The target is the tRNA threonylcarbamoyladenosine biosynthesis protein TsaE from Commensalibacter.

Target sequence: MIIKMYDLPNLQATNDLAVKISRLIKIGDAILLSGPLGIGKTAFVRSFLRFICEDSEMEVPSPSFTLVQHYESPKFSLYHYDLWRLENEQDLIELDWDDAMEGVVLVEWPERLQDFVPDGALHIDFSLHSDSGRRVVLSGWDERLNLLE

Starting minibinder sequence: SFEADQAEARLLEEKLEAGEDAPARLIADAKAALRLLGRIAKVYIRVQRRTDPGSPESQEAKRQYDETIQRMRRVRALQKEARARLDAERRQ

Predicted complex (target, then binder):
Amino acid sequence: MIIKMYDLPNLQATNDLAVKISRLIKIGDAILLSGPLGIGKTAFVRSFLRFICEDSEMEVPSPSFTLVQHYESPKFSLYHYDLWRLENEQDLIELDWDDAMEGVVLVEWPERLQDFVPDGALHIDFSLHSDSGRRVVLSGWDERLNLLE
Amino acid sequence: SFEADQAEARLLEEKLEAGEDAPARLIADAKAALRLLGRIAKVYIRVQRRTDPGSPESQEAKRQYDETIQRMRRVRALQKEARARLDAERRQ
Repeated sequence: MIIKMYDLPNLQATNDLAVKISRLIKIGDAILLSGPLGIGKTAFVRSFLRFICEDSEMEVPSPSFTLVQHYESPKFSLYHYDLWRLENEQDLIELDWDDAMEGVVLVEWPERLQDFVPDGALHIDFSLHSDSGRRVVLSGWDERLNLLE
Repeated sequence: SFEADQAEARLLEEKLEAGEDAPARLIADAKAALRLLGRIAKVYIRVQRRTDPGSPESQEAKRQYDETIQRMRRVRALQKEARARLDAERRQ
């Protein structure tokens, strides 16, 4: 298993990483974003979606109450899940999880997926590093992860 | 159609249980089966919503939903096994 670690000193570093990862995405991929509240997961998703949907002003709030928000890009459909309020993983069926997996999914609070964790997902684990910085640990994707510099 | 989705899901489940295809094929078939089973489960959710909670129709839809969920769990287990086989092959 290949693991990559990055120190992200500021928001721009988070945004830049999101863009780099978006260039490697393939249809059917899942990105699972772990870490404490407010650590930068939604900022990552916002930068990712703004880039891949080619709309730098697009609003990307975390769907903490609706649990999922759908986006379209020129290449594929994308789904942003925030599973903080998910009570039963089977409710993912009502949230179109299996159809969303035909496109690209980005998931905040993936711990709630349990048995629904997708095969071959990219895991990104955010943590505090210094006063205002973040550290991310990436795993999954195997050899594809080596393309990320 | 619902009947076509059930027929295709059952065929994929049979292939997965047999386990004779290459691991990469089994992983792909499992993904296709899960999509079909998810659509099937949603039909039963819709039936439950349109019927009185205590009615025979609603009770049957719930039973079929629960069965569909168990089919999905089995497919995920087989996908995990196929992934493990693929990873073992890559070490050689």

All structures and binding outcomes described here are computed predictions, and none has been measured.

Round 1 applies Leu34Phe+Arg35Glu+Lys42Thr to the binder, and the variant comes out far behind in the prediction. Originally, Arg35 forms a salt bridge with target Asp99, and Lys42 with target Asp96 and Asp99. The variant cannot be placed reliably, plausibly because it removes two positive charges and adds a negative one beside these acids.

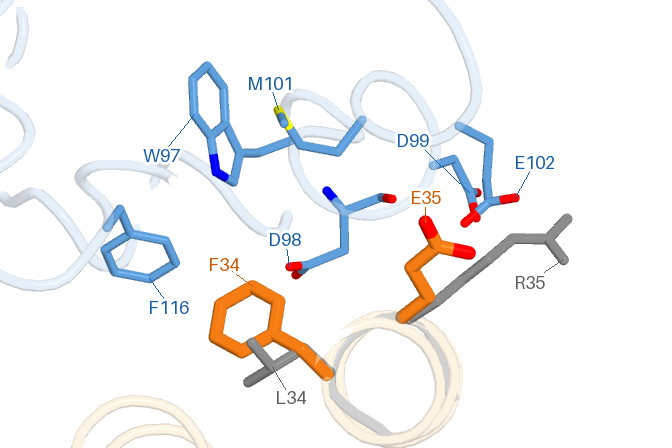
Arg35Glu and Leu34Phe overlaid on the earlier pose near target Asp98, Asp99 and Glu102, with old side chains gray, new ones orange and target residues blue. Dashes in these pictures mark polar contacts in a single prediction; the text counts only contacts that most of the models share.

In round 2, Ile69Lys falls far behind the parent sequence. Ile69, on binder helix 3, rests against target Gln90. Lysine yields no dependable pose, suggesting that a charge is poorly accommodated at this packing position.

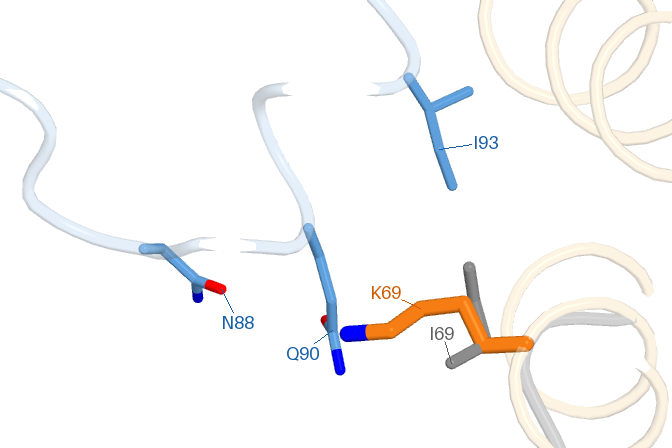
Ile69Lys overlaid on the earlier pose, with target Asn88, Gln90 and Ile93.

Round 3 tests Arg73His, which comes out behind. Arg73 only grazes target Gln90 and Asp115, and the variant's placement is uncertain. The contacts explain little, although arginine's reach and charge may suit this acidic surface.

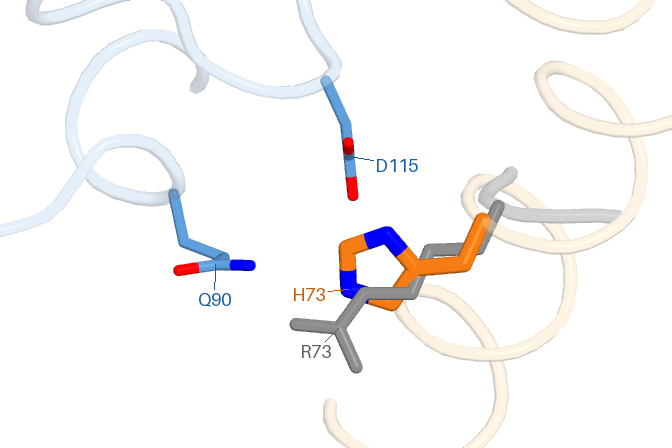
Arg73His beside target Gln90 and Asp115.

The prediction puts Leu34Arg+Lys42His far behind in round 4. No convincing complex emerges. Histidine, shorter than lysine and mostly neutral, probably cannot maintain the salt bridges to target Asp96 and Asp99, but Leu34Arg may also contribute.

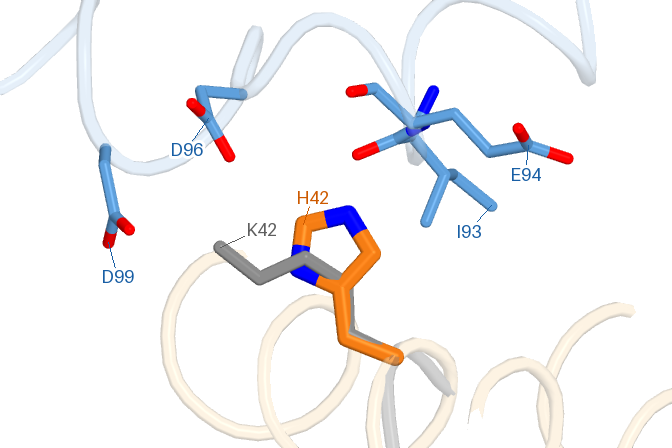
Lys42His overlaid on the earlier pose, with target Ile93, Glu94, Asp96 and Asp99.

With Arg49Leu, round 5 comes out behind. Arg49, on binder helix 2, pairs with target Glu94. Leucine cannot form that salt bridge, which may be why the pose becomes uncertain.

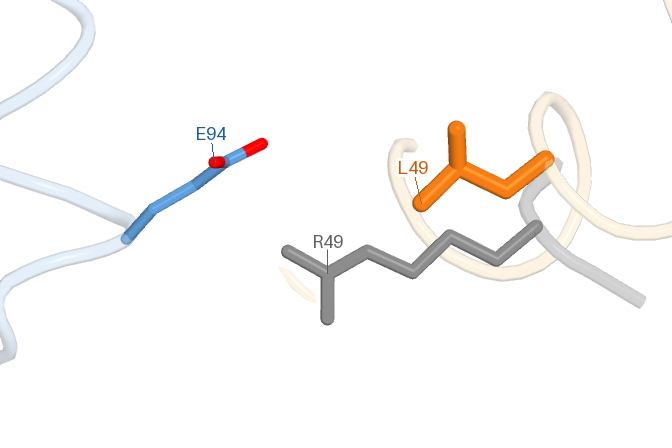
Arg49Leu beside target Glu94.

Round 6 combines Gly38Gln+Ile69Met and lands far behind. In the parent sequence, Gly38 lies just within reach of target Ile93 and Asp98, while Ile69 meets target Gln90. A polar glutamine may be costly to bury, but without a reliable pose the cause remains open.

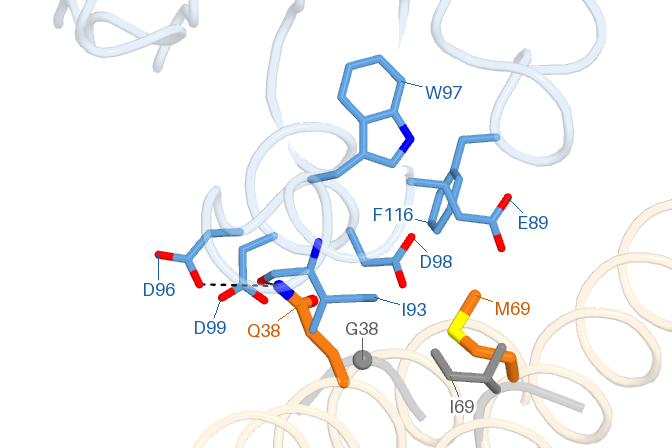
Gly38Gln+Ile69Met with target residues including Ile93, Trp97, Asp98 and Phe116.

Leu34Tyr, in round 7, also comes out far behind in the prediction. Leu34 makes only marginal contact with target Asp98, yet tyrosine leaves the binder without a settled placement. A bulky aromatic ring may not fit here.

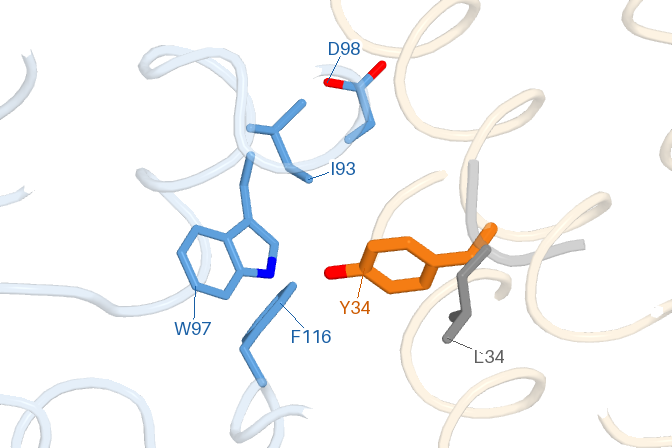
Leu34Tyr near target Ile93, Trp97, Asp98 and Phe116.

Round 8 introduces Arg49Lys+Ile69Met, which comes out ahead and becomes the parent sequence. Lys49 keeps the salt bridge to target Glu94. Where Ile69 met target Gln90, Met69 lies against the hydrophobic target residues Ile93 and Phe116, and binder Ile45 gains contact with target Gln90 and Ile93. Flexible methionine may let the surfaces fit more closely, although neither mutation is tested alone. Its presence here also points to Gln38 as the likelier liability in round 6.

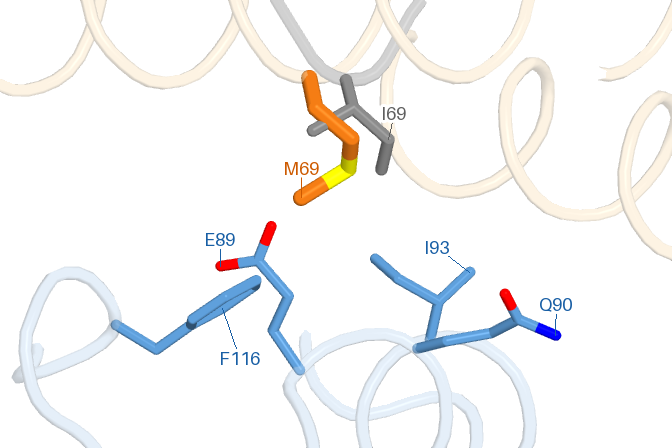
Ile69Met among target Glu89, Gln90, Ile93 and Phe116.

In round 9, Ile27Val+Arg76His+Arg83Lys ends up far behind the new parent sequence. Arg76 lies against target Asp115 and Phe116 and hydrogen-bonds to the Asp115 backbone. Arg83 pairs with target Asp119, which Ile27 brushes. All three replacements are shorter and may fail to reach, though no trustworthy pose confirms this.

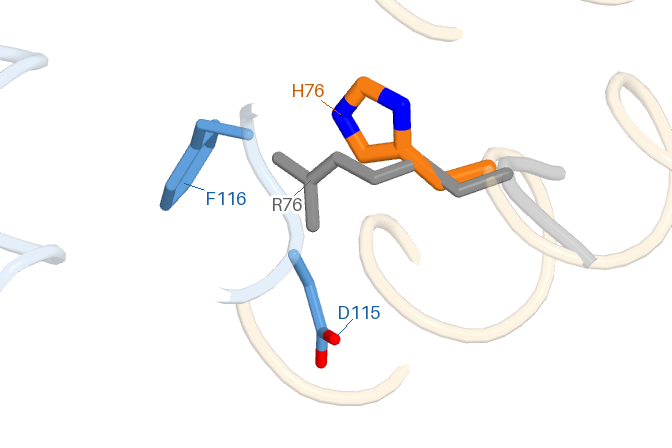
Arg76His beside target Asp115 and Phe116.

Ile45Val comes out behind in round 10. Ile45 contacts target Gln90, Ile93 and Glu94, whereas valine, one carbon smaller, loses Ile93. That hydrophobic contact therefore appears to matter.

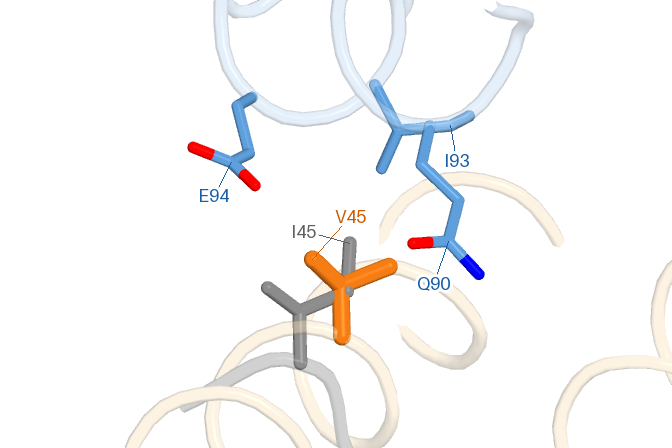
Ile45Val with target Gln90, Ile93 and Glu94.

Round 11 makes Glu3Gly+Lys42Arg+Met69Ile, and the prediction places it behind. Lys42 pairs with target Asp96 in the parent sequence, and arginine adds target Ile93, Asp98 and Asp99. However, Ile69 loses target Phe116 and only skims Gln90 and Ile93, while binder Ile45 loses Gln90. Position 3 has no persistent target contact. Poorer packing may outweigh the added salt bridges.

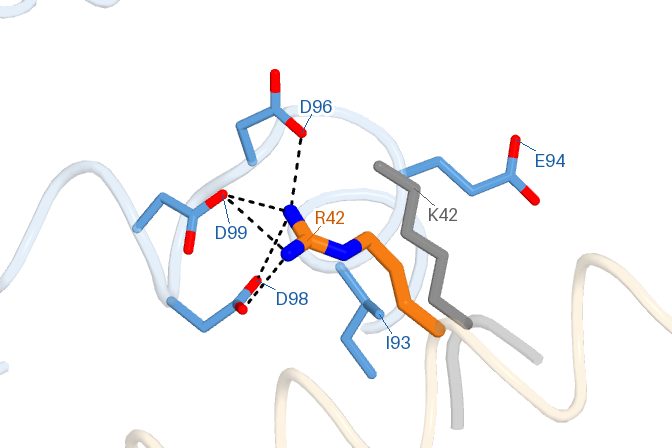
Lys42Arg among target Ile93, Glu94, Asp96, Asp98 and Asp99.

Lys42Phe+Met72Phe leaves round 12 far behind. Phe42 trades the salt bridge to target Asp96 for contact with target Leu92, Ile93, Trp97, Asp98 and Phe116, while position 72 stays peripheral. The binder shifts and forms other contacts, but Ile45, Met69 and Arg76 lose their packing against target Glu94, Ile93 and Asp115, respectively. The new hydrophobic contacts seem not to repay that disruption.

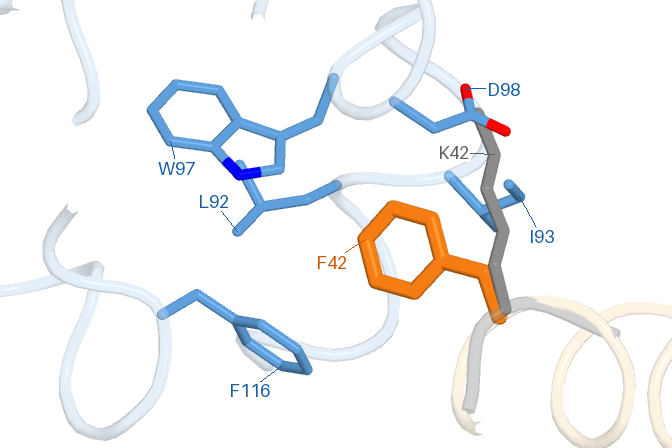
Lys42Phe with target Leu92, Ile93, Trp97, Asp98 and Phe116, the old binder overlaid on the new pose.

In round 13, Arg76Trp+Gln79Met comes out far behind. Arg76 normally meets target Asp115 and Phe116, and Gln79 meets target Asp119. The variant has no well-defined pose; tryptophan may be too bulky, or methionine a poor neighbor for the aspartate.

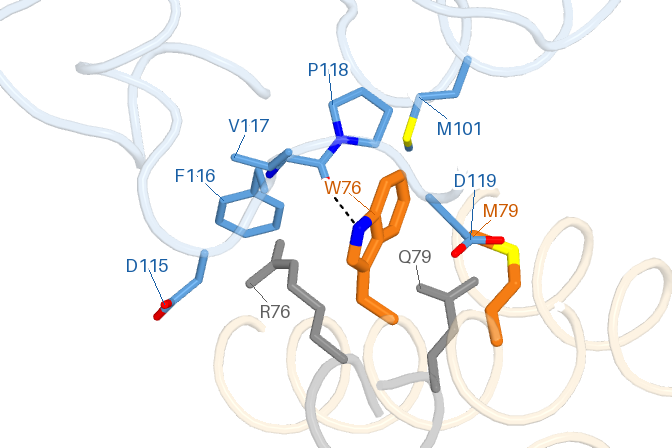
Arg76Trp+Gln79Met near target Met101 and the stretch from Asp115 to Asp119.

Round 14, Arg35Met+Arg73Gln+Asp87Glu, is likewise far behind in the prediction. In the parent sequence, Arg35 pairs with target Asp99 and Glu102, and Arg73 with target Glu89. Both charges disappear, while position 87, previously close to target Asp142, stays negative. Reduced charge complementarity could explain why the variant cannot be docked with confidence.

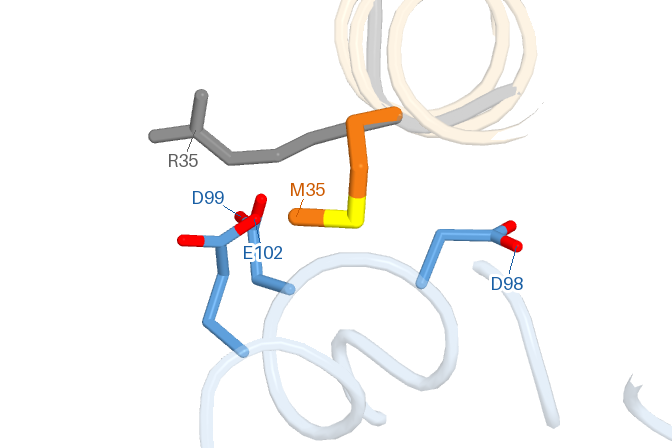
Arg35Met overlaid on the earlier pose, with target Asp98, Asp99 and Glu102.

Ile45Asn puts round 15 far behind. A small polar amide replaces the side chain that rests on target Gln90, Ile93 and Glu94, and the placement becomes unreliable. Together with valine, this suggests that position 45 needs both size and hydrophobicity.

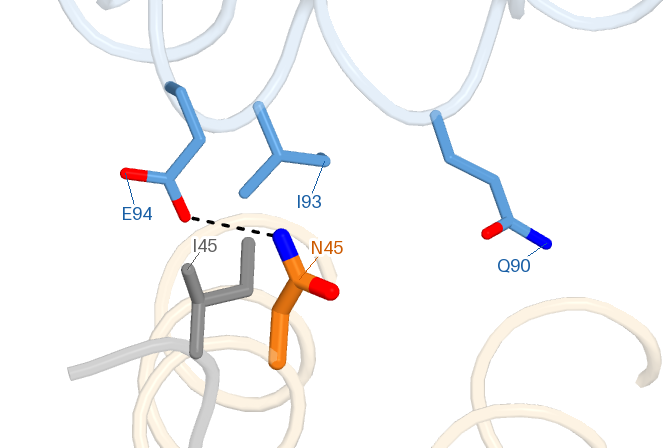
Ile45Asn with target Gln90, Ile93 and Glu94.

Round 16 tests Asp5Leu, which comes out ahead and is carried forward. Neither residue at this helix 1 position contacts the target consistently, although binder Arg39 gains a salt bridge to target Asp99. Direct contacts do not explain the result; removing a negative charge or stabilizing the helix may help indirectly.

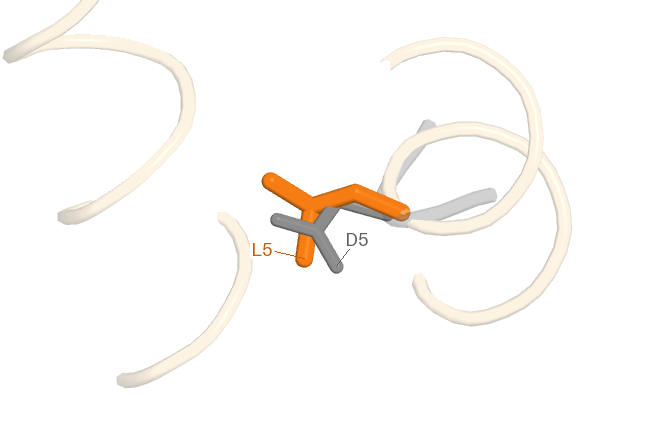
Asp5Leu, with no target residue near enough to be drawn.

In round 17, Arg39Glu falls far behind the updated parent sequence. It places an acid where arginine paired with target Asp99, and no credible pose results. Repulsion from the target's cluster of acids is the likely cause.

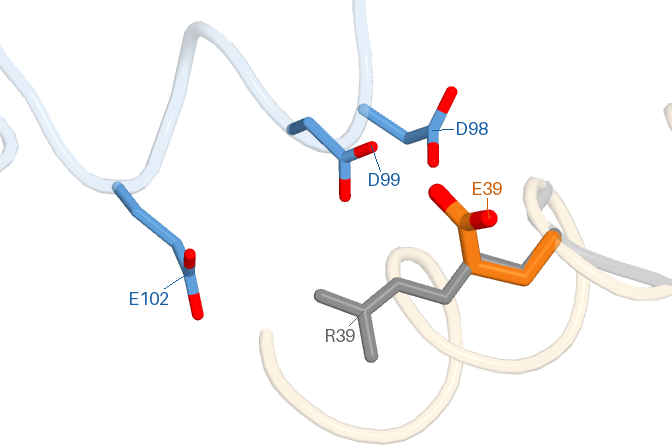
Arg39Glu overlaid on the earlier pose, with target Asp98, Asp99 and Glu102.

Round 18 applies Gly38Met+Met72Leu+Arg76Met, which comes out ahead in the prediction and is kept. Where glycine hardly reached the target, Met38 contacts target Ile93, Trp97, Asp98, Met101 and Phe116. Leu72 settles against target Phe116, which Met72 only brushed. Met76 gives up the backbone hydrogen bond but stays against target Asp115 and Phe116. Elsewhere, binder Lys42 gains target Ile93 and Asp98, Arg73 pairs with target Glu89, and Arg39 loses its bridge to target Asp99. Filling the hydrophobic patch while keeping Lys42 is a plausible explanation, though the three mutations cannot be credited separately.

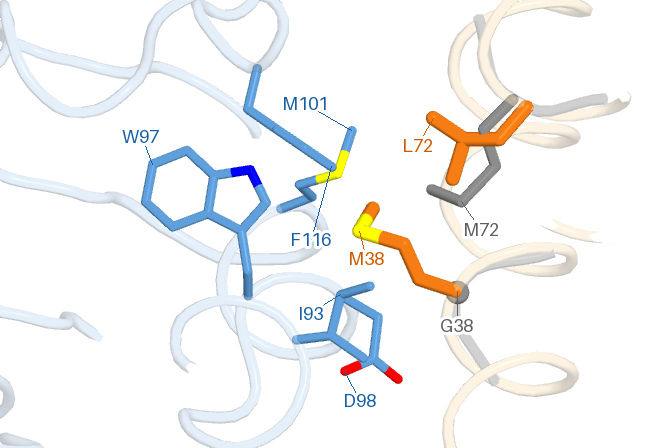
Gly38Met and Met72Leu with target Ile93, Trp97, Asp98, Met101 and Phe116.

The best design overall carries Asp5Leu+Gly38Met+Arg49Lys+Ile69Met+Met72Leu+Arg76Met. It comes out far ahead of the starting sequence, with a confidently predicted interface.

Final sequence: SFEALQAEARLLEEKLEAGEDAPARLIADAKAALRLLMRIAKVYIRVQKRTDPGSPESQEAKRQYDETMQRLRRVMALQKEARARLDAERRQ

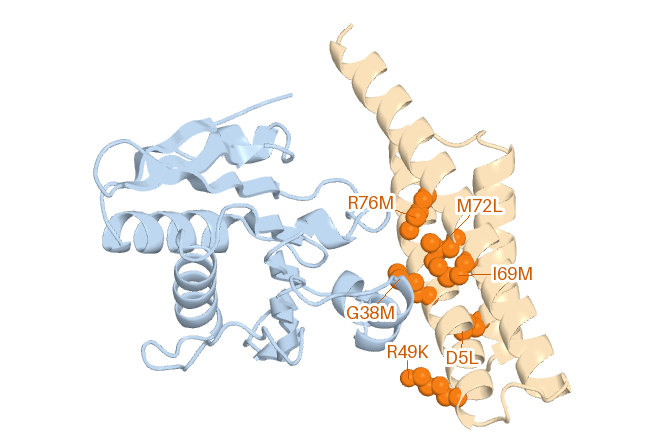
The whole final complex, with the target pale blue, the binder pale orange and side chains that differ from the start as orange spheres.

Against this target, the predictions favor a hydrophobic center on binder helices 2 and 3, covering target Ile93, Trp97, Met101 and Phe116. Aliphatic or flexible nonpolar side chains supply it: Met38, Ile45, Met69, Leu72 and Met76. Around it they favor positive charges facing the target's acids, with binder Arg35 at Glu102, Arg39 near Asp98, Lys42 at Asp96 and Asp98, Lys49 at Glu94, Arg73 at Glu89 and Arg83 at Asp119.

The predictions disfavor neutralizing or reversing those charges, a smaller or polar residue at binder position 45, lysine at 69 and tyrosine at 34. Glutamine at 38 and aromatic rings at 42, 72 or 76 also appear unfavorable, although they occur only alongside other mutations. Additional contacts seem to improve predicted binding when they preserve the existing packing.